# Mutating a minibinder against a DUF6314 protein

The binder covered an exposed β-strand edge, lined with charged and aromatic side chains, on a DUF6314 domain-containing protein from *Coraliomargarita sinensis*. All structures and outcomes described here were predicted by a model and have not been tested at the bench.

Target sequence: MIKYLRGVSEDSINEQVFRFLEGEWIVHRRFEGSYRGSFSGKACFASEADTPSNYLYHEQGELIDGENKRFDAKQSYLYRLTEGKLEVLKQDGSAWEAMHVLEFQKQEGIATASHVHLCGDDHYATVYRVDLSRGWELSYTVNGPKKDYRIHTFYSRGTG

Starting binder, 77 residues: MEIDDLRALAERLARERGLDADVRRGVDMSSPSPLDNWAYMVLLTRRGREEEVEIDPDDTEEEAAAAVNRALDVLLA

Backbone model:
């Protein structure tokens, strides 16, 4: 009873993932299929002032495309913790629009969430996999009549 | 315009003013159609002050030179 009541006050898996994401990450990304390339860089989830349920995600590094052209590449999102879910938002002009809505489930130390979107005949699938003891990865898969590519992103901590 | 042509142009214009230039390709992967909307980024430096100017890969050499010179004028002001 007492031990069970203390468990009721524990953070949800979404809250645990949210806290785990904070701070700096080493990022490696591969693009495979009809779109090819790689990215290596760093990312940071930084708390917004006065809004502890939000992180500004900023990523910067080097992209090498399928023709070996090199780009300084950046990427920015808002991560927002709400009751029962974690949202990833993309900026559209002056507003933030939800891109992914995630509800994590934990099994064997791995928290997983997915988001699936259909656009015409194209199927877009995103899977987040979080190992709360070491790091996380993001898989993005697009399948359609004219599209067949995958993006795999691996995050590790910068303490090496 | 190829990156090496832009680099040579930007370095020459900056050197004529006693300043430094660097040229890179840049892309914001959060933007719509990001690899259709990449650009050259010319970084101009004066005594720790920086000015960055974006150059469309389809700009003519004359258009690129004008943009770089305007950014150099800002640094020297």
């Amino acid at each position: 009873m007492i031990k069970y009541l203390r468990g009721v006050s524990e953070d949800s898996i979404n809250e645990q993932v949210f806290r785990f994401l904070e701070g700096e990450w080493i990022v490696h990304r591969r693009f495979e299929g009809s779109y090819r390339g790689s990215f290596s860089g760093k990312a940071c989830f930084a708390s917004e002032a006065d809004t502890p349920s939000n992180y500004l995600y900023h990523e910067q590094g080097e992209l090498i495309d399928g023709e070996n052209k090199r780009f300084d590449a950046k990427q920015s999102y808002l991560y927002r913790l709400t009751e029962g879910k974690l949202e990833v938002l993309k900026q559209d002009g002056s507003a933030w629009e939800a891109m992914h809505v995630l509800e994590f489930q934990k099994q064997e130390g791995i928290a997983t969430a997915s988001h699936v979107h259909l656009c015409g005949d194209d199927h877009y699938a995103t899977v987040y996999r979080v190992d709360l003891s070491r790091g996380w990865e993001l898989s993005y898969t697009v399948n359609g009549p004219k599209k067949d590519y995958r993006i795999h992103t691996f995050y590790s901590r910068g303490t090496g | 315009m190829e990156i090496d042509d832009l680099r040579a142009l930007a370095e020459r214009l900056a050197r004529e003013r006693g300043l430094d230039a660097d040229v890179r390709r840049g892309v914001d992967m959060s933007s719509p159609s990001p690899l259709d909307n990449w650009a050259y980024m010319v970084l101009l430096t004066r005594r720790g002050r920086e000015e960055e100017v974006e150059i469309d890969p389809d700009d003519t050499e004359e258009e690129a030179a004008a943009a770089v010179n305007r950014a150099l004028d800002v640094l020297l002001a």

The binder's first strand and the following loop ran along target residues K69 to S76, pairing backbone to backbone with D72 and K74. Each variant was compared with the parent sequence, meaning the best design up to that point. Mutations always refer to the binder.

## D28Y/S30F

D28Y/S30F likely made a much looser binder than the starting sequence. D28, in the first strand, had rested against target K74, while loop residue S30 had hydrogen-bonded to target S76 and K90. With aromatic rings at both positions, the binder could not be placed reliably. Crowding at the strand edge was a possible cause.

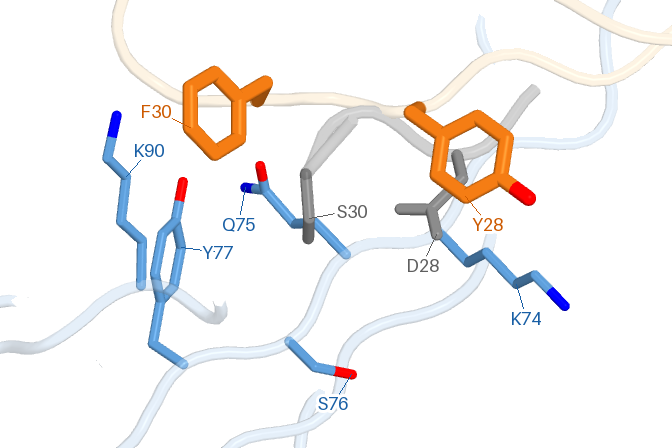
S30F and D28Y near target K74, S76 and K90, with old side chains in gray, new ones in orange and target residues in blue. Dashes in these pictures mark polar contacts in a single prediction; the discussion ignores those that don't recur across predictions.

## S31A/M41Y

In the modelled complex, S31A/M41Y enhanced affinity and became the parent sequence. Loop residue S31 had only grazed target K90, and alanine made no lasting contact. Neither methionine nor tyrosine at position 41, in the second strand, engaged the target consistently. Binder S30 gained contact with target Q75, but this hardly explained the improvement.

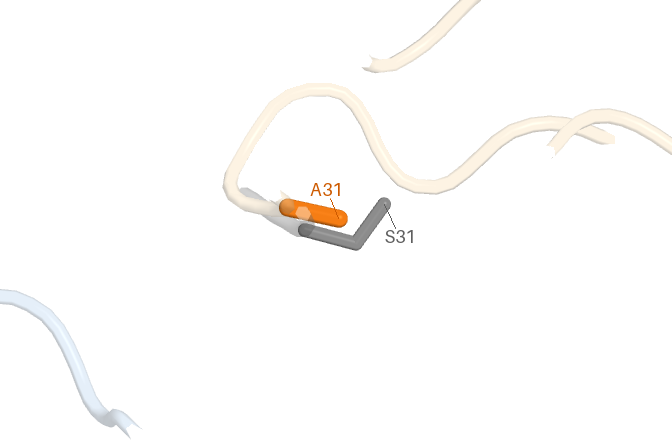
S31A, with no target residue near enough to be drawn.

## P32Q/L35G

As far as predicted binding went, P32Q/L35G was neutral, and the parent sequence was retained. Loop position 32 stayed clear of the target with either side chain, while glycine gave up most of L35's contact with target Y35. Binder M29 gained contacts with target F39, A73 and Q75, perhaps compensating.

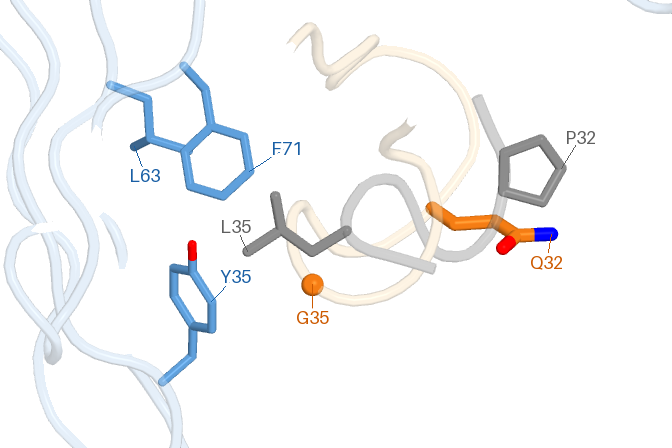
P32Q and L35G with target Y35, L63 and F71.

## A14V/P32Q

Put simply, A14V/P32Q was predicted to make the binder stick much more tightly, and it became the parent sequence. Position 14, in the first helix, remained outside the interface. The pose shifted, however: Q32 reached target M99 and H117, which proline had not, and binder D4 formed a salt bridge with target K69. Since Q32 had made no such contacts alongside L35G, its effect appeared to depend on the rest of the binder.

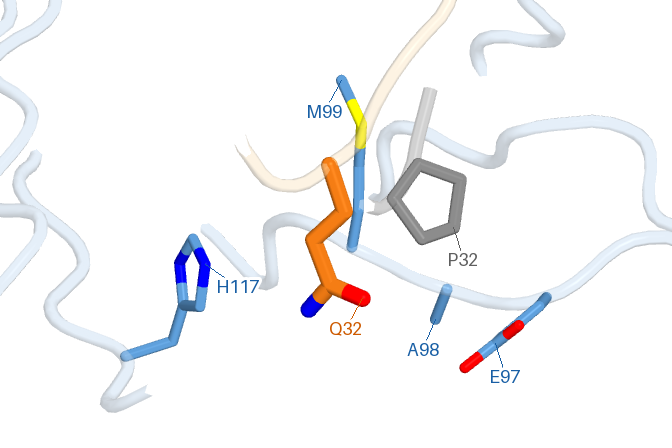
P32Q near target M99 and H117, with the old binder laid onto the new pose.

## D4N/Y41F

According to the structural model, D4N/Y41F decreased binding and was discarded. Asparagine removed the first helix's charge pairing with target K69, leaving only a glancing contact. F41 kept the contact that Y41 by then made with target K74 and added D72. The lost salt bridge thus seemed the likelier cause, although binder Q32 also left target H117.

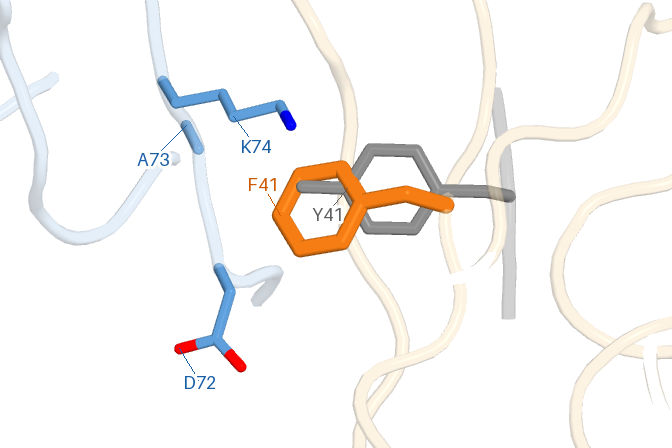
Y41F beside target D72, A73 and K74.

## R25H/E52L

R25H/E52L likely loosened binding greatly and was dropped. R25, in the first strand, had lain against target K69 and F71 and hydrogen-bonded to the backbones of R70 and D72. The shorter histidine merely brushed D72. In the third strand, leucine removed E52's salt bridge with target K74. Either loss could have been costly.

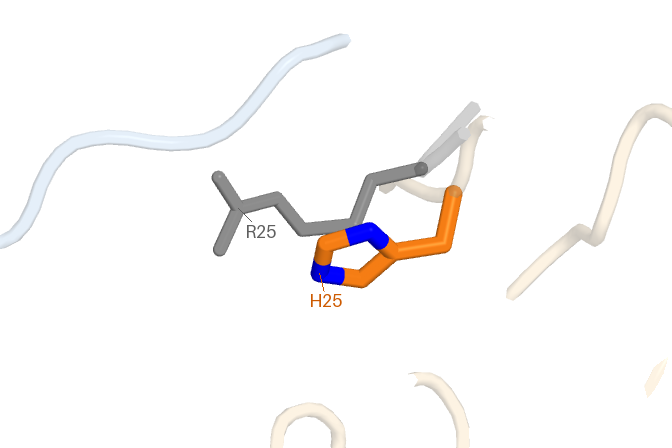
R25H, with the old binder laid onto the new pose and no target residue close enough to show.

## M29Q/L43R

For the complex as modelled, M29Q/L43R was affinity-neutral, so the parent sequence stood. In the loop, glutamine gave up methionine's hydrophobic contacts with target F39 and A73 but added a backbone hydrogen bond to Y77. In the second strand, R43 formed a salt bridge with target D72, which leucine had simply touched, but brought positive charge close to K74. Gains and losses may have cancelled.

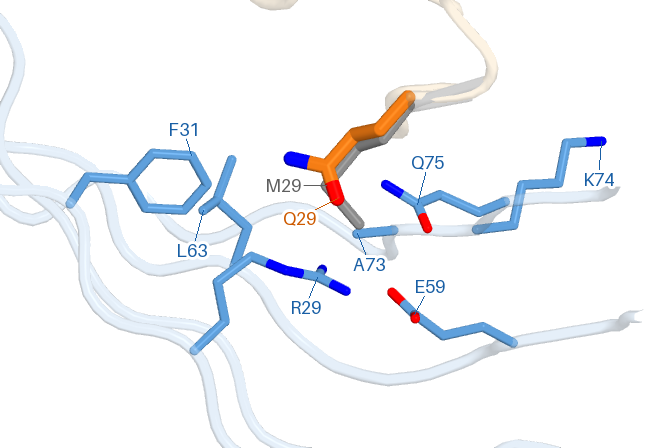
M29Q among target F31, L63, A73, K74 and Q75.

## R25L/L35M

For predicted binding, R25L/L35M was strongly detrimental and was set aside. L25 preserved the backbone pairing with target D72 but lost arginine's contacts with K69, R70 and F71. M35 kept target Y35 while losing F31 and Y149. Hydrophobic character alone apparently could not replace arginine's reach, though the loop mutation may have contributed.

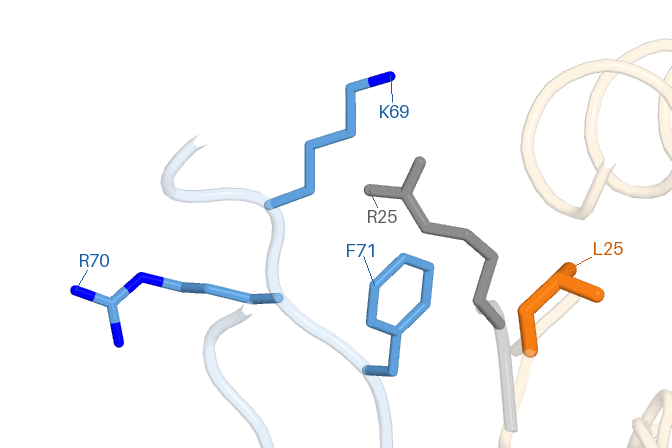
R25L opposite target K69, R70 and F71.

## V27K/S33F

In short, V27K/S33F was expected to make the binder stick less tightly, and it was not kept. Lysine maintained the first strand's pairing and hydrogen-bonded to target Y35, but lost valine's contact with A73 and placed a charge beside nonpolar L63 and F71. In the loop, phenylalanine lost S33's hydrogen bond to target H117 and its contact with Y124. Neighbouring Q32 and P34 also lost contacts, suggesting a disturbed loop.

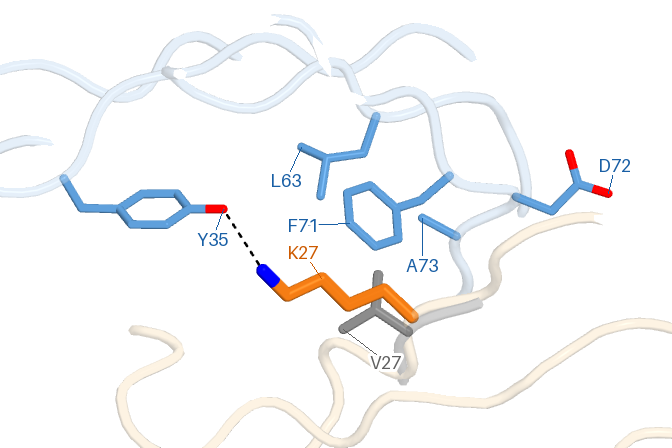
V27K with target Y35, L63, F71 and A73.

## L35G/E54Y

The structural model indicated that L35G/E54Y increased binding, and it became the parent sequence. Glycine surrendered most of leucine's contact with target F31, Y35 and Y149. In the third strand, Y54 hydrogen-bonded to target K74, whereas glutamate had made no consistent contact. Binder Q32 also gained a hydrogen bond to target Y140. The tyrosine may have helped directly, or glycine may have let the loop settle; the two were not separated.

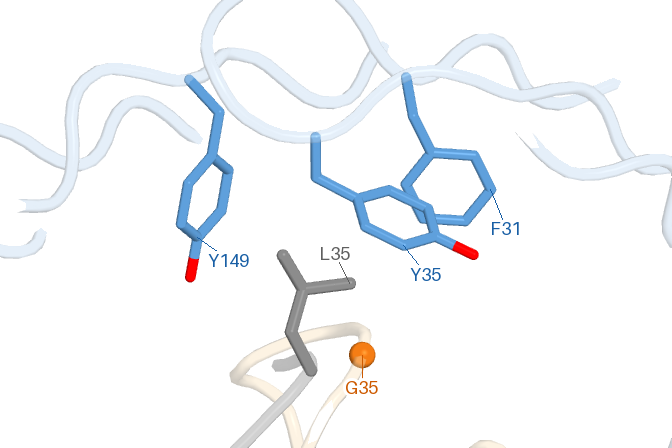
L35G near target F31, Y35 and Y149.

## Q32Y/P34F

Q32Y/P34F likely gave a looser binder and was discarded. Q32 had lain against target M99 and hydrogen-bonded to H100 and Y140, whereas tyrosine only skimmed K90. P34 had nestled among target F31, Y35, Y149 and I151; phenylalanine reached Y140 but lost F31 and Y35. The larger rings apparently fitted this part of the loop poorly.

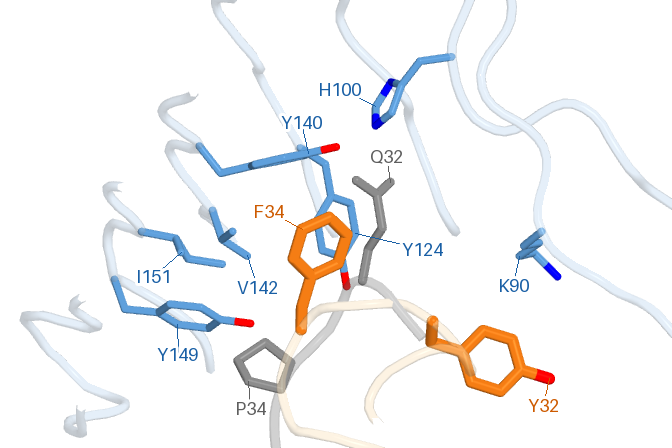
P34F and Q32Y with target K90, H100, Y140, Y149 and I151.

## R25E/S30E

In the predicted complex, R25E/S30E reduced affinity sharply and was rejected. Glutamate at 25 replaced the like-charge approach to target K69 with a salt bridge, but lost contact with R70. E30 lost serine's hydrogen bonds to the target's S76 backbone and Y77. Better charge pairing seemingly could not offset the lost fit.

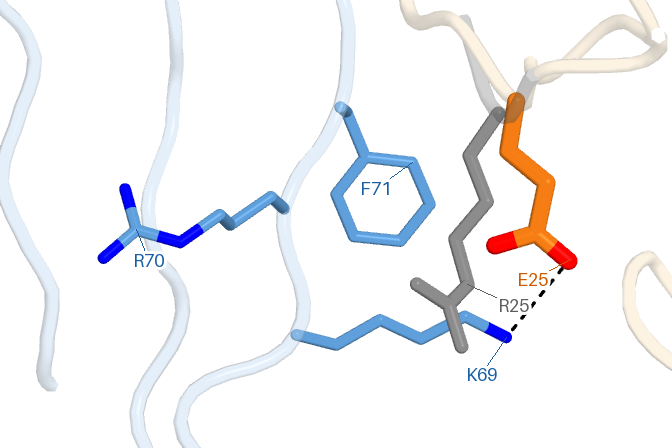
R25E alongside target K69, R70 and F71.

## I3Y/D4S

Where computed binding was concerned, I3Y/D4S was very detrimental and went no further. In the first helix, tyrosine touched target F71 as isoleucine had, but serine lost the salt bridge to K69. Binder R25 also withdrew from target K69 and R70. Together with D4N/Y41F, this suggested that D4's negative charge mattered, perhaps by making it easier for arginine to sit beside lysine.

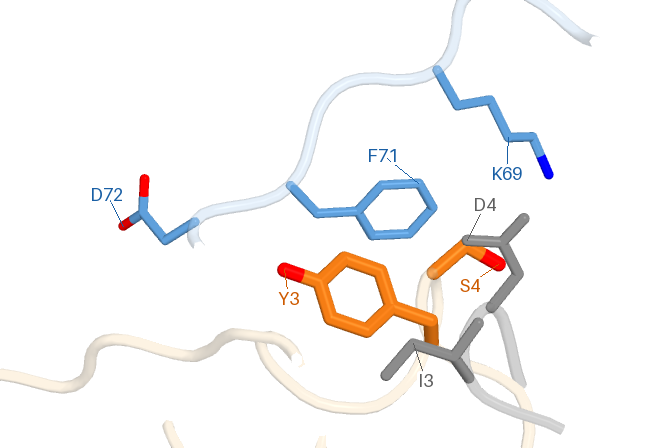
I3Y and D4S near target K69, F71 and D72.

## V27Y/S33D

Simply stated, V27Y/S33D made the binder stick far less tightly in the model, and it was dropped. Y27 kept the strand pairing but lost target A73, while binder Y40 and L43 lost target F71 and D72, respectively. D33 retained serine's hydrogen bond to target Y124, added one to Y149 and formed a salt bridge with K147. Despite these gains, the bulky ring may have pushed the binder's second strand away.

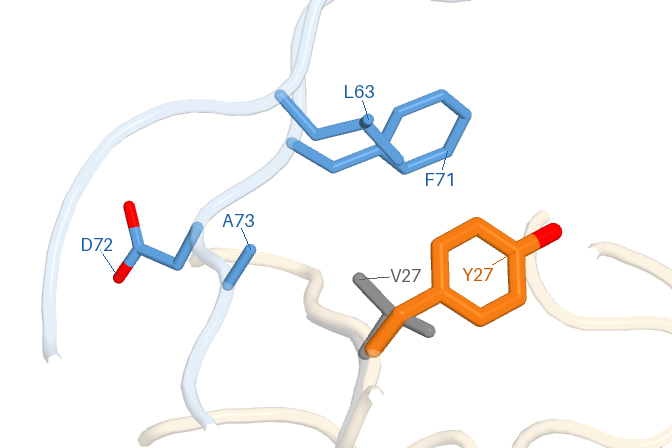
V27Y against target L63, F71, D72 and A73.

## Q32M/Y41F

By the model's account, Q32M/Y41F left binding essentially unaffected, and the parent sequence stayed. Methionine could not reproduce glutamine's hydrogen bonds but still lay against target M99, H100 and Y140. F41 touched target K74 just as tyrosine had. A long, flexible side chain therefore seemed sufficient at 32, and the hydroxyl at 41 dispensable.

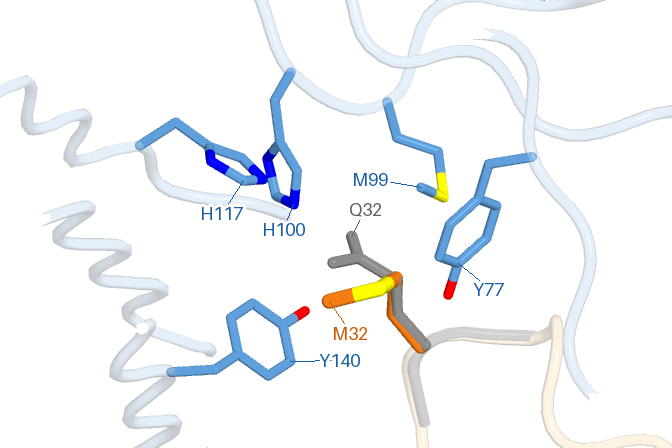
Q32M among target M99, H100, H117 and Y140.

## R25Y/Q32G

R25Y/Q32G likely produced a far looser binder and was not carried forward. Tyrosine lost arginine's contacts with target K69, R70 and F71 and scarcely reached D72. Glycine, having no side chain, left target M99, H100 and Y140 without their partner. Both ends of the binding segment lost contacts, so the cost could not be assigned to either.

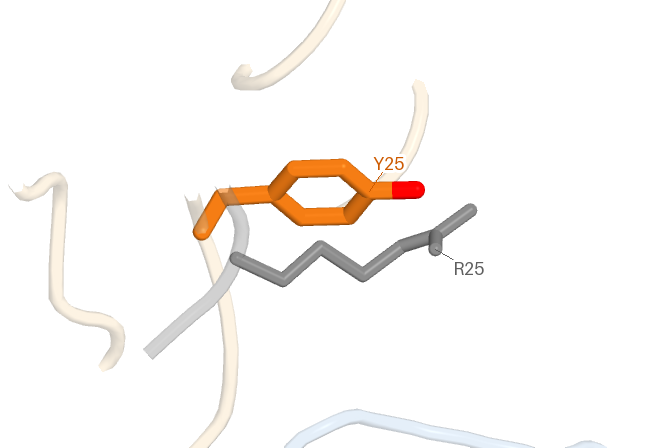
R25Y, with the old binder laid onto the new pose and no target residue within drawing range.

## D28Y/Y40Q

For the binder modelled with its target, D28Y/Y40Q reduced affinity and was set aside. Y28 touched target Q75 as well as K74, and Q40, in the second strand, preserved tyrosine's contact with target F71. However, hydrogen bonds vanished from binder S30 to target S76 and Y77, and from binder Y54 to target K74. As in D28Y/S30F, a ring at 28 may have crowded the strand edge.

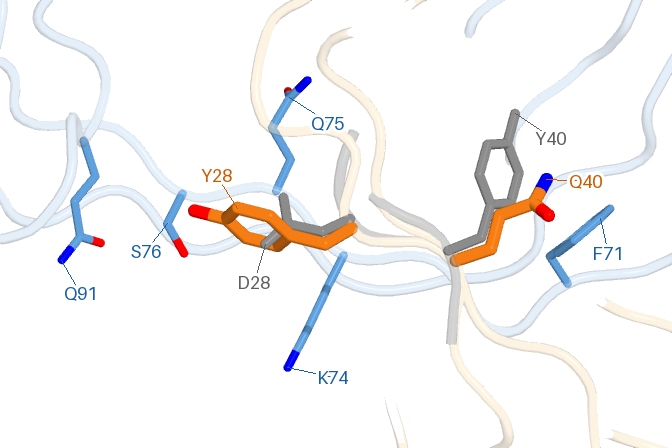
D28Y and Y40Q with target F71, K74, Q75 and S76.

## R25Q/P34L

In terms of predicted binding, R25Q/P34L was detrimental and was discarded. Glutamine kept target F71 and D72 and hydrogen-bonded to the R70 backbone, but no longer lay against K69. Leucine touched the same target residues as proline, although binder Q32 lost its hydrogen bond to target Y140. Arginine's length or proline's rigidity may have been missed.

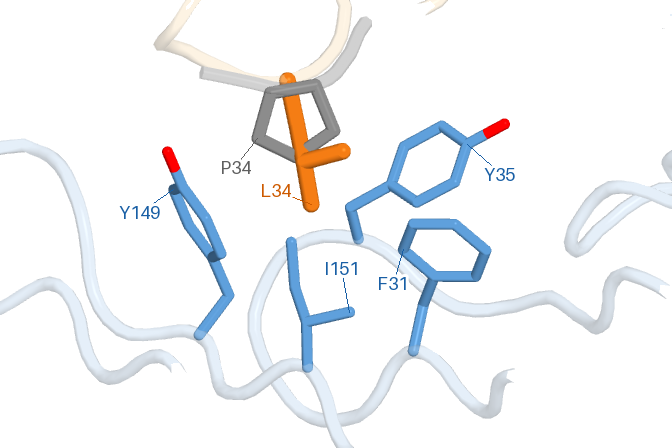
R25Q/P34L at position 34, among target F31, Y35, Y149 and I151.

## V27Y/S33A

Put plainly, V27Y/S33A was predicted to make the binder stick much less tightly, leaving the parent sequence in place. Alanine lost the hydrogen bond to target Y124. Y27 again lost target A73, and binder Y40 and L43 again left target F71 and D72. This repetition pointed toward the tyrosine, although S33 was mutated in both variants.

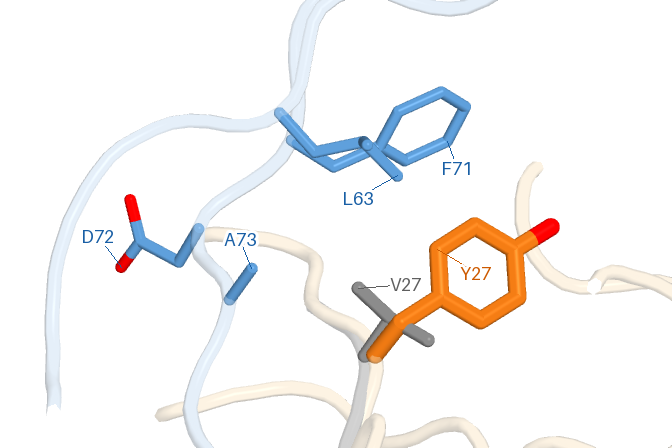
V27Y with target L63, F71, D72 and A73.

## The resulting design

The best design carried A14V/S31A/P32Q/L35G/M41Y/E54Y. It was predicted to bind far better than the starting sequence, with a confidently modelled interface.

Final binder: MEIDDLRALAERLVRERGLDADVRRGVDMSAQSPGDNWAYYVLLTRRGREEEVYIDPDDTEEEAAAAVNRALDVLLA

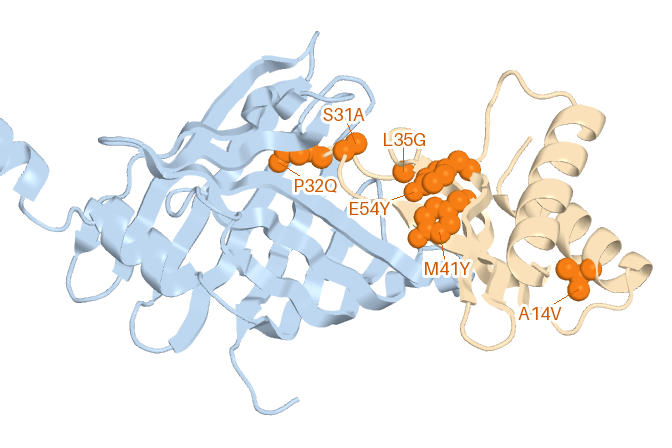
The final complex, with the target in pale blue, the binder in pale orange and side chains that differ from the start as orange spheres.

## What the predictions favored

Because mutations came in pairs, preferences at single positions were inferences. The predictions favored a binder strand paired with the backbone of target D72 and K74. Along it, they preferred a long arginine at 25 across target K69, R70 and F71, a compact valine at 27 against L63, F71 and A73, and a small residue at 28. From outside that strand, acidic D4 met target K69, while E52, Y54 and an aromatic residue at 41 surrounded target K74.

In the binder's loop, they favored serines at 30 and 33 for hydrogen bonding, glutamine or methionine at 32 against target M99, H100 and Y140, and proline at 34 among target F31, Y35, Y149 and I151. Position 35 needed no side chain.

The changes to avoid were replacing R25, removing the charge at 4, and introducing aromatic rings at 27, 28, 30 or 32 to 34. Every variant that did so was predicted to bind less well, even when it gained a salt bridge.